# Mutational Analysis of a Nanobody Against an Azospirillaceae Phosphatase Domain

The target was the tyrosine specific protein phosphatases domain-containing protein from Azospirillaceae.

Target sequence: MSHRISPSPYRPQPRGSLPITLGGYSYEVTGGPYRGIPDGFVGVKMAAEIDMPCTVDIPICDYGTPTATDLRRGLVSAINCIIDGKPVYVGCMAGIGRTGLFLAALAKVAGEADPVAYVRRYYYPGAVETRAQHEFVQTLPVGDIQQALARALWLRRWFGWCPLISKRLVVAGL

Starting nanobody, numbered sequentially along the chain: DVQLQESGGGLVQAGGSLRLSCAASGSISDFKSMGWWRQAPGKEREFVARIFDDGKTFLADSVKGRFTISIDSAENTLALQMNRLKPEDTAVYYCFAQDESFYWGQGTQVTVSS

The predicted pose of the binder on its target:
């Protein structure tokens, strides 16, 4: 007796979308269950248990936290896609804990004083499910990313016309 | 469960204006936010504008100063006023709404001729 295992016929809806301001420029980053990623979106996958294609892979267990290095590397990759104007989707199993952690880290890069409160207000009220995830965001060092982002955006504003100047966000060791 | 229906799309010359509307089957005062995304031919979807239940609005830089997002509570509609339209504004415009879930409309075509 054989069963054909097919892809899920159900595609869950996005959980929400986070408005984010980076260097005075306005963006939106969508989040939710990773299986609900819309066609054409750059995928940031926060789920070791989901075997799907992604551009940025930060594999962690449900209710877990990543290493600071893995998260910071993922932030740099995702931000480069965001400032290039690409639609970005951050997902885990439910789009709440691990997705909320990433979105809160992104809000921290954007300069929000209380990144978790910002994500809970503008993305989803239940975002960032554990105290460990909350504390991870609070202690995550982002200053070097913020400085590199400011430089990248300044170059895009004033030297966007010049193909000889790289305008990518680059952080040493990431 | 929530139904969203866009209207007001069409063809307009560059420099012209259009007003998009989005009607919801439920009360729009129950949503945390509503907004608009668009997708041009051969391009990825892009954020246009969003309004939250506290009245805060966010607009994409490409439309700031030209587009205005608003809610008409009496008519139970979301509106997008689009002024000084450019050919690069040509796209399918999708209404969305959010409460605990995220809902999308079917989209309305906007075409801006030069």
């Amino acid at each position: 007796m054989s069963h054909r295992i097919s892809p899920s016929p159900y595609r869950p809806q996005p959980r929400g979308s986070l408005p984010i301001t980076l260097g005075g420029y306005s963006y939106e980053v969508t989040g939710g269950p990773y299986r609900g990623i819309p066609d054409g979106f750059v995928g940031v996958k926060m789920a070791a248990e989901i075997d799907m294609p992604c551009t940025v892979d930060i594999p962690i267990c449900d209710y877990g936290t990543p290493t600071a290095t893995d998260l910071r590397r993922g932030l740099v990759s995702a931000i480069n896609c965001i400032i290039d104007g690409k639609p970005v989707y951050v997902g885990c199993m439910a789009g709440i804990g691990r997705t909320g952690l990433f979105l809160a880290a992104l809000a921290k890069v954007a300069g929000e004083a209380d990144p978790v409160a910002y994500v809970r207000r503008y993305y989803y009220p239940g975002a960032v499910e554990t105290r460990a995830q909350h504390e991870f965001v609070q202690t995550l060092p982002v200053g070097d990313i913020q400085q590199a982002l400011a430089r990248a955006l300044w170059l895009r504003r004033w030297f966007g016309w010049c193909p000889l100047i790289s305008k990518r966000l680059v952080v040493a060791g990431l | 469960d929530v139904q969203l229906q866009e209207s007001g799309g069409g063809l307009v010359q560059a420099g012209g204006s259009l007003r998009l509307s989005c009607a919801a089957s439920g009360s729009i005062s129950d949503f945390k936010s509503m907004g608009w995304w668009r997708q041009a031919p051969g391009k990825e979807r892009e954020f246009v504008a969003r309004i939250f239940d506290d009245g805060k609005t966010f607009l994409a830089d490409s439309v700031k100063g030209r587009f205005t997002i608003s809610i008409d509570s009496a008519e139970n509609t979301l509106a997008l006023q689009m002024n000084r339209l450019k050919p690069e504004d040509t796209a399918v415009y999708y209404c969305f709404a959010q409460d605990e879930s995220f809902y999308w409309g079917q989209g309305t075509q906007v075409t801006v001729s030069s």

The structures were computed models, and whether each mutation strengthened, weakened or preserved binding was likewise judged by computation, not by measurement.

## Step 1: Lys32 to Val and Phe102 to Pro

The first step combined Lys32 to Val in CDR1 with Phe102 to Pro in CDR3. The pair was predicted to be strongly deleterious, and the starting design remained the working design. Phe102 had lain against target Pro14, Gly16 and Ser17, whereas Lys32 only grazed Pro125. The model could not place the variant reliably, so its contacts cannot be compared. Proline's rigid ring may have suited the CDR3 loop poorly, though the paired mutation prevents a firm assignment.

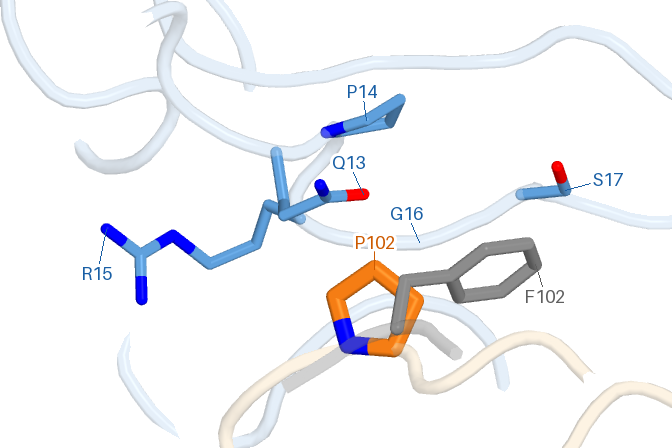
Close-up of Phe102 to Pro, with target residues Gln13, Pro14, Arg15, Gly16 and Ser17 in blue, the old side chain in gray and the new one in orange. In every panel, a dashed line is a polar contact in that particular model; a bond that most other predictions lack is treated as absent in the text.

## Step 2: Glu100 to Tyr and Phe102 to Leu

Two CDR3 residues changed here, Glu100 to Tyr and Phe102 to Leu. Together they were predicted to be strongly beneficial, and both were carried forward. Glu100 had made only marginal contact with target Arg15 and Tyr124; Tyr100 settled against Tyr124. Leu102 kept the contacts with Pro14 and Gly16, lost the one with Ser17, and gained a hydrogen bond between its backbone and that of Pro14. An aromatic residue probably suited the neighborhood of Tyr124 better than a charged one, but the two contributions were not separated.

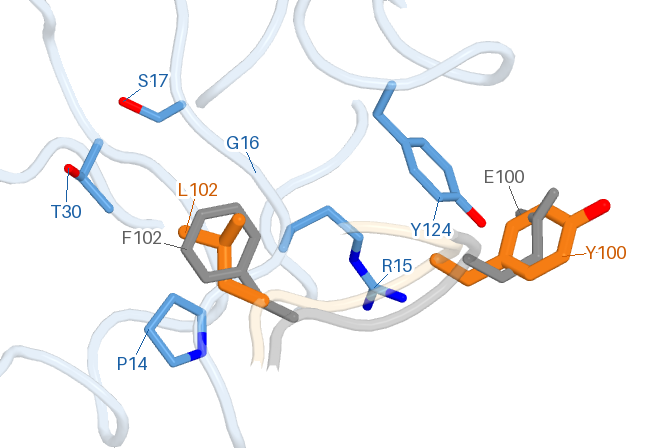
Close-up of Phe102 to Leu and Glu100 to Tyr, with target residues Pro14, Arg15, Gly16, Ser17, Thr30 and Tyr124.

## Step 3: Phe58 to Leu, Tyr100 to Asp and Leu102 to Met

This step joined Phe58 to Leu in CDR2 with Tyr100 to Asp and Leu102 to Met in CDR3. The combination was predicted to be deleterious and was not retained. Leu58 still touched target Pro19, Asp100 still touched Tyr124, and Met102 kept the Pro14 backbone bond while regaining contact with Ser17. Elsewhere, the binder's Lys64 lost its hydrogen bond to Ser26. With the local contacts largely preserved, one plausible cause was the loss of aromatic surface at positions 58 and 100.

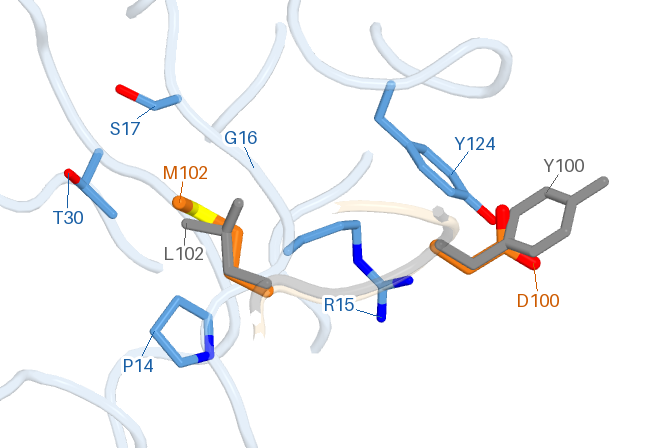
Close-up of Leu102 to Met and Tyr100 to Asp, with target residues Pro14, Arg15, Gly16, Ser17, Thr30 and Tyr124.

## Step 4: Phe58 to Trp, Leu59 to Ile and Gln98 to Val

Two CDR2 mutations, Phe58 to Trp and Leu59 to Ile, were tested with Gln98 to Val in CDR3. The set was predicted to be strongly deleterious, so the working design stood. In that design Phe58 rested on target Pro19, Leu59 lay at the edge of Ser26, and the Gln98 side chain hydrogen-bonded to the backbone of Tyr123. No dependable placement emerged for the variant. Valine cannot form a side-chain hydrogen bond, which may have contributed, but the three mutations cannot be disentangled.

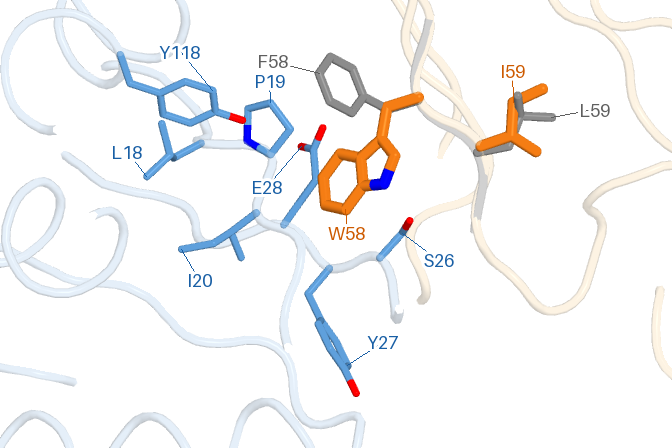
Close-up of Phe58 to Trp and Leu59 to Ile, the variant laid onto the earlier design's pose, with target residues including Pro19, Ser26, Glu28 and Tyr118.

## Step 5: Leu59 to Met and Asp99 to Ser

Leu59 to Met in CDR2 was paired with Asp99 to Ser in CDR3. The pair was predicted to be beneficial, and Met59 and Ser99 entered the working design. The contacts offered little explanation: residue 59 remained at the margin of target Ser26, and residue 99 had no steady target contact before or after. The binder's Arg50 even lost its packing against Glu28. The source of the predicted gain therefore remained unresolved.

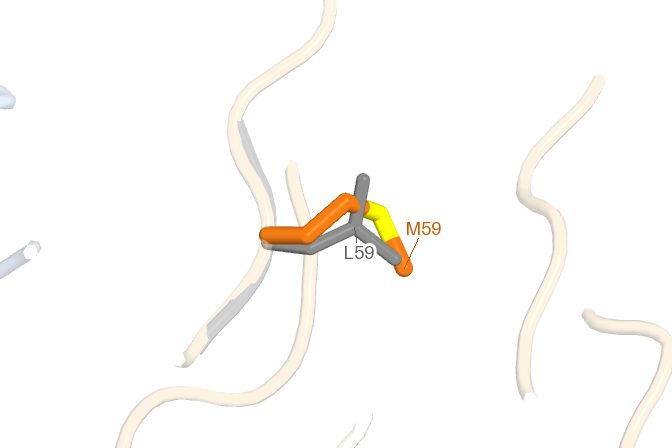
Close-up of Leu59 to Met, where no target residue is close enough to be drawn.

## Step 6: Ser101 to Gly and Leu102 to Ile

The neighboring CDR3 mutations Ser101 to Gly and Leu102 to Ile came next. They were predicted to be strongly deleterious, and neither was kept. Ser101 had packed against target Gln13; Gly101 made only slight contact with Pro14 and Arg15. Ile102 retained the backbone bond to Pro14 and the packing on Pro14 and Gly16. Glycine's lack of a side chain fits the lost Gln13 contact, although that loss alone hardly accounts for so large a predicted effect.

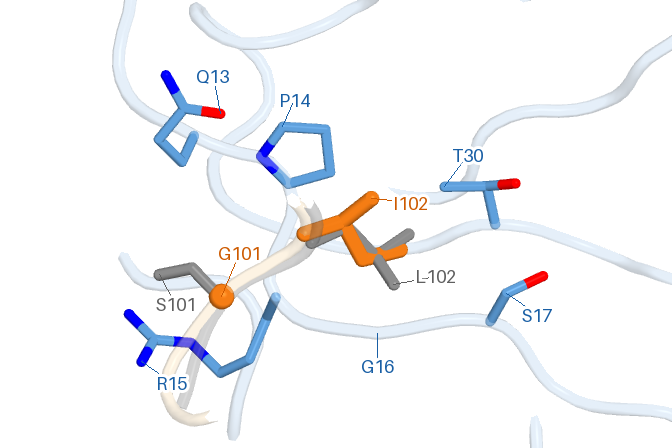
Close-up of Leu102 to Ile and Ser101 to Gly, with target residues Gln13, Pro14, Arg15, Gly16, Ser17 and Thr30.

## Step 7: Asp53 to Asn and Phe58 to Tyr

In CDR2, Asp53 to Asn accompanied Phe58 to Tyr. This pair was predicted to be deleterious and was set aside. Asp53 had formed a salt bridge with target Arg121, which uncharged Asn53 could not do. Tyr58 stayed on Pro19 but lost the contact that Phe58 had made with Tyr122, and Lys64 again lost its hydrogen bond to Ser26. The missing charge pair was a reasonable partial explanation, even though the variant also relieved a crowding of like charges between Lys32 and Arg121.

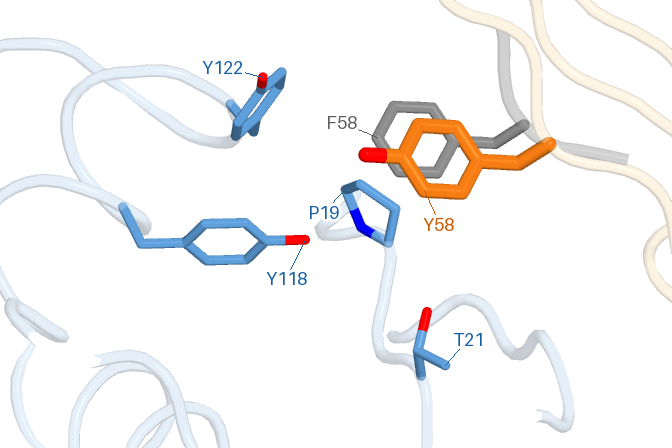
Close-up of Phe58 to Tyr, with target residues Pro19, Thr21, Tyr118 and Tyr122.

## Step 8: Arg50 to Lys, Asp53 to Gln and Met59 to Trp

Three CDR2 residues changed together: Arg50 to Lys, Asp53 to Gln and Met59 to Trp. The set was predicted to be beneficial, and all three were carried forward. Lys50 preserved the salt bridge with target Glu28 and the hydrogen bond to the Ser17 backbone, adding another to Ser17 itself. Gln53 gave up the salt bridge with Arg121, while the backbone of Trp59 bonded to Ser26. In CDR3, Gln98 and the Tyr100 backbone gained hydrogen bonds to Arg15. These new polar contacts may have outweighed the lost charge pair.

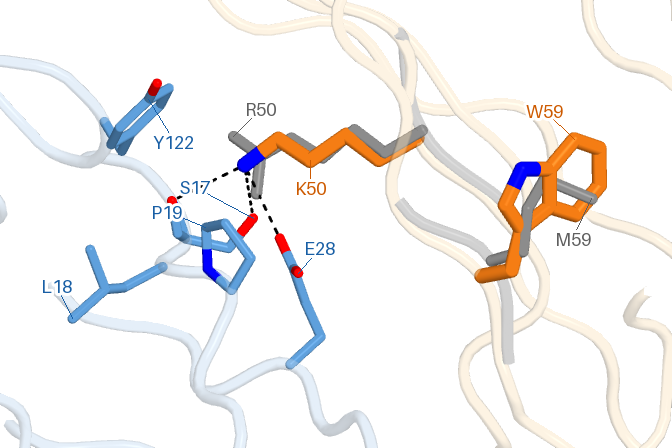
Close-up of Arg50 to Lys and Met59 to Trp, with target residues Ser17, Leu18, Pro19, Glu28 and Tyr122.

## Step 9: Phe96 to Arg and Leu102 to Pro

Phe96 to Arg and Leu102 to Pro both fell in CDR3. They were predicted to be strongly deleterious, leaving the working design unchanged. Phe96 had barely reached target Ser17, while Leu102 held its backbone bond to Pro14 and packed on Pro14 and Gly16. The variant had no trustworthy placement. Since proline lacks a backbone N–H, it may have disturbed the loop's bonding, but the new charge at position 96 was an equally open possibility.

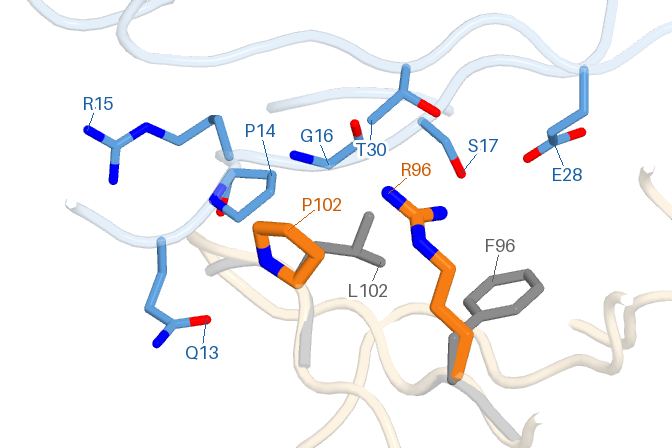
Close-up of Leu102 to Pro and Phe96 to Arg, the variant laid onto the earlier design's pose, with target residues including Pro14, Gly16, Ser17 and Glu28.

## Step 10: Phe52 to Tyr and Phe58 to Leu

This step altered two CDR2 aromatics, Phe52 to Tyr and Phe58 to Leu. The result was predicted to be strongly deleterious, and both phenylalanines stayed. Phe52 had packed on target Tyr122, and Phe58 on Pro19 and Tyr122. The variant's position was too uncertain to show which contacts survived. Leucine's loss of aromaticity beside Tyr122 may have mattered, as may tyrosine's added hydroxyl.

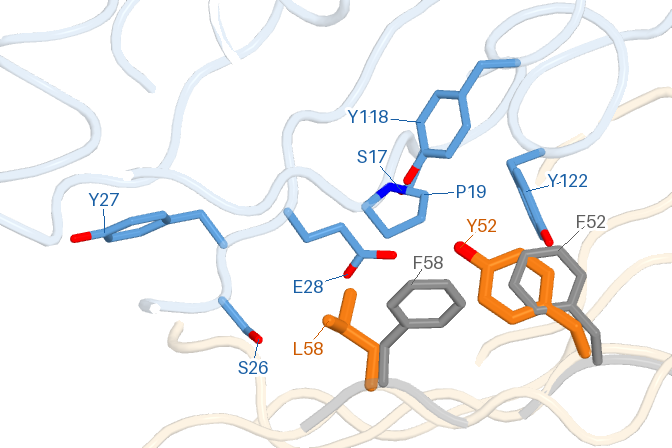
Close-up of Phe58 to Leu and Phe52 to Tyr, with target residues including Pro19, Glu28, Tyr118 and Tyr122.

## Step 11: Lys50 to Arg, Phe58 to Ala and Leu102 to Met

Lys50 to Arg and Phe58 to Ala in CDR2 were combined with Leu102 to Met in CDR3. The trio was predicted to be strongly deleterious and was not adopted. Arg50 kept the salt bridge with target Glu28 and the bond to the Ser17 backbone, and Met102 held its place on Pro14 and Gly16. Ala58, however, only skimmed Pro19 and Glu28 and lost Tyr122. The small alanine side chain probably left much of the phenylalanine's contact surface unfilled.

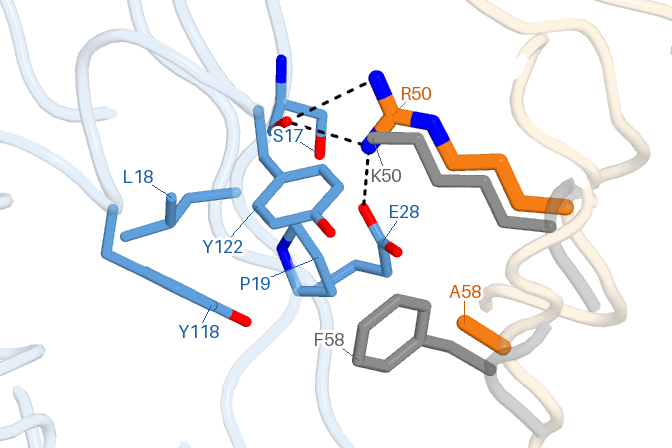
Close-up of Lys50 to Arg and Phe58 to Ala, with target residues Ser17, Leu18, Pro19, Glu28, Tyr118 and Tyr122.

## Step 12: Phe58 to Leu and Gln98 to Thr

Phe58 to Leu in CDR2 was joined by Gln98 to Thr in CDR3. The pair was predicted to be strongly deleterious, and the working design persisted. Gln98 had hydrogen-bonded to the backbones of target Arg15, Ser17 and Tyr123 while packing on Gly16; Phe58 had covered Pro19 and Tyr122. The variant could not be positioned with confidence. Threonine is polar but shorter than glutamine, so it may not have spanned the same contacts.

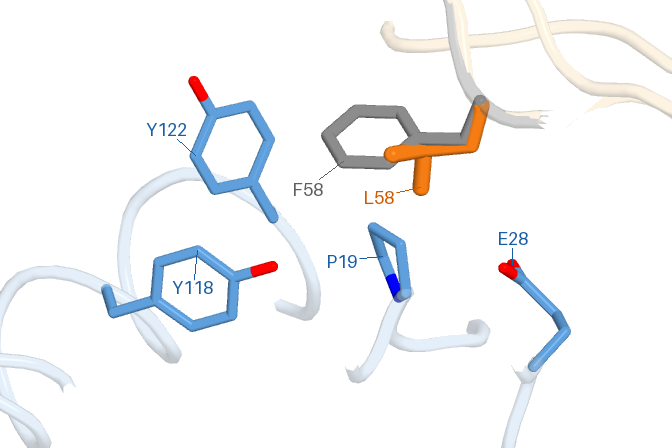
Close-up of Phe58 to Leu, the variant laid onto the earlier design's pose, with target residues Pro19, Glu28, Tyr118 and Tyr122.

## Step 13: Phe52 to Trp and Trp59 to Ser

Two more CDR2 mutations followed, Phe52 to Trp and Trp59 to Ser. Together they were predicted to be neutral, and the working design was left as it was. Trp52 kept target Tyr122 and added Pro19, whereas Ser59 lost the backbone bond to Ser26. Phe58 moved from Tyr122 toward Ser26 and Tyr27, and the bonds from Gln98 and Tyr100 to Arg15 disappeared. The larger aromatic surface at position 52 may have offset these losses.

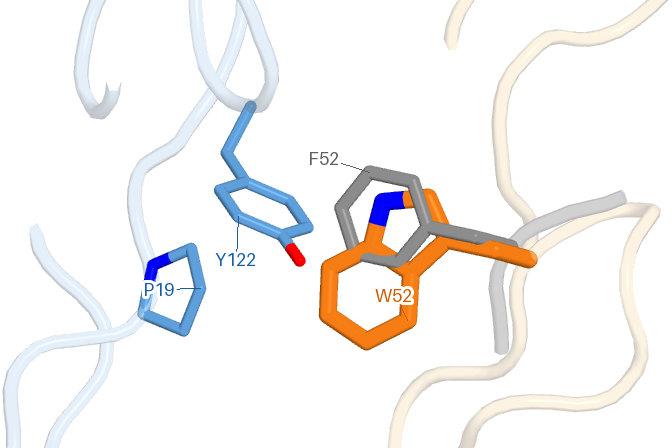
Close-up of Phe52 to Trp, with target residues Pro19 and Tyr122.

## Step 14: Lys32 to Gln and Leu102 to Phe

Lys32 to Gln in CDR1 was tested with Leu102 to Phe in CDR3. The combination was predicted to be strongly deleterious, so Lys32 and Leu102 remained. The Lys32 side chain had hydrogen-bonded to the backbone of target Arg121; Gln32 merely brushed Pro125. Phe102 reproduced the listed contacts of Leu102, but the binder's Tyr103 came away from Gln13. Loss of the longer lysine's hydrogen bond was one likely contributor.

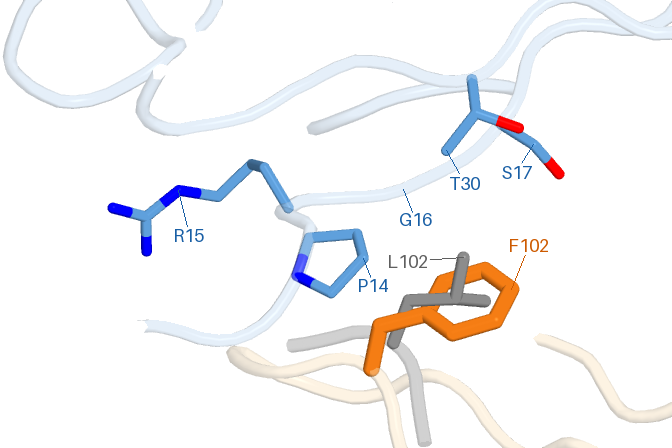
Close-up of Leu102 to Phe, with target residues Pro14, Arg15, Gly16, Ser17 and Thr30.

## Step 15: Phe52 to Leu and Phe58 to Trp

The CDR2 aromatics changed again, Phe52 to Leu and Phe58 to Trp. The pair was predicted to be strongly deleterious and was discarded. Leu52 still touched target Tyr122, but Trp58 kept only Pro19 and lost Tyr122, while the Tyr100 backbone lost its bond to Arg15. Exchanging an aromatic residue for an aliphatic one at position 52 may have weakened the packing on Tyr122, with the bulkier Trp58 perhaps adding to the problem.

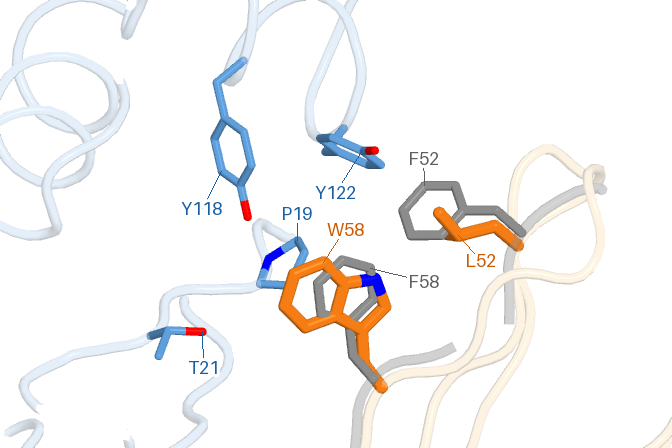
Close-up of Phe58 to Trp and Phe52 to Leu, with target residues Pro19, Thr21, Tyr118 and Tyr122.

## Step 16: Phe52 to Ile, Asp54 to Val and Lys56 to Arg

The last step placed three mutations in CDR2: Phe52 to Ile, Asp54 to Val and Lys56 to Arg. The set was predicted to be strongly deleterious, and none was carried forward. Phe52 had packed on target Tyr122, Asp54 had formed a salt bridge with Arg121, and Lys56 had only grazed Tyr122. The variant lacked a reliable placement. Valine cannot replace aspartate's charge, which offers one likely reason among three simultaneous changes.

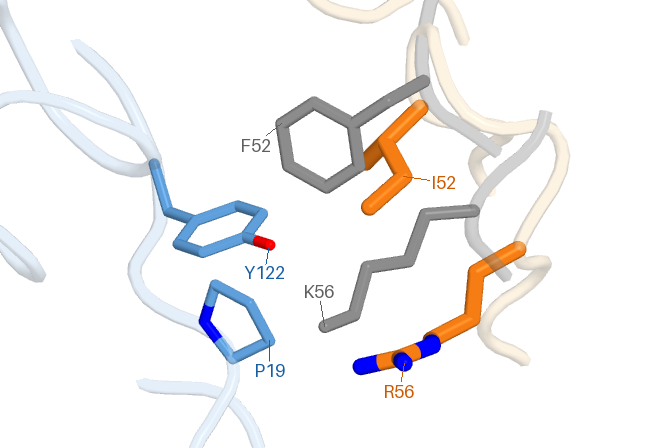
Close-up of Phe52 to Ile and Lys56 to Arg, with target residues Pro19 and Tyr122.

## The Final Design

The working design from Step 8 was therefore the best overall, and it was predicted to be a large improvement on the starting nanobody. It carried Lys50, Gln53, Trp59, Ser99, Tyr100 and Leu102.

Final nanobody: DVQLQESGGGLVQAGGSLRLSCAASGSISDFKSMGWWRQAPGKEREFVAKIFQDGKTFWADSVKGRFTISIDSAENTLALQMNRLKPEDTAVYYCFAQSYSLYWGQGTQVTVSS

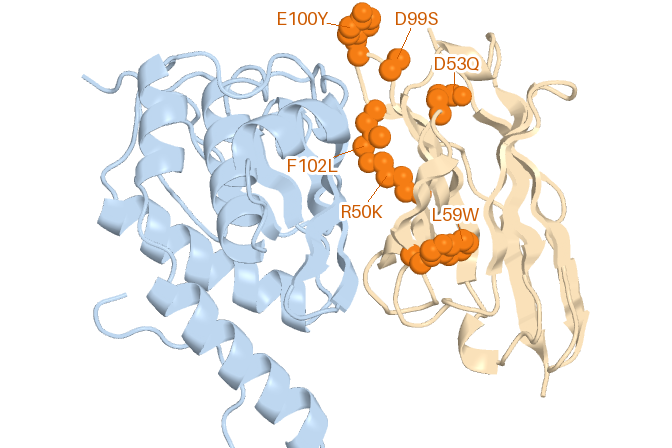
The whole final complex, with the target in pale blue, the binder in pale orange, and the side chains that differ from the start shown as orange spheres.

## What This Target Wants from a Binder

The predictions favored an aromatic CDR2 surface against target Pro19 and Tyr122. Phe58 was never replaced without a predicted loss, whether by Leu, Trp, Tyr or Ala, although other mutations always accompanied it. At position 52, Phe was favored and Trp was tolerated in one combination, while sets containing Tyr, Leu or Ile fared badly.

Charge complementarity mattered beside this patch. A basic residue at position 50 suited Glu28; both Lys and Arg made the salt bridge, with Lys present in the best design. Asp54 was best kept opposite Arg121, whereas Asp53 proved dispensable in the Step 8 combination. Lys32 was also worth preserving for its bond to the Arg121 backbone.

In CDR3, the predictions favored Leu102 against Pro14 and Gly16, with Pro best avoided and Phe, Met and Ile offering no advantage in the sets tried. Gln98 suited the exposed backbone of Arg15, Ser17 and Tyr123, and replacing it with Val or Thr coincided with large predicted losses. Tyr100 was preferable to an acidic residue near Arg15 and Tyr124. Position 59 was more permissive: Trp featured in the best design, yet Ser was tolerated alongside Trp52. Because every step combined mutations, these preferences remain provisional for each single position.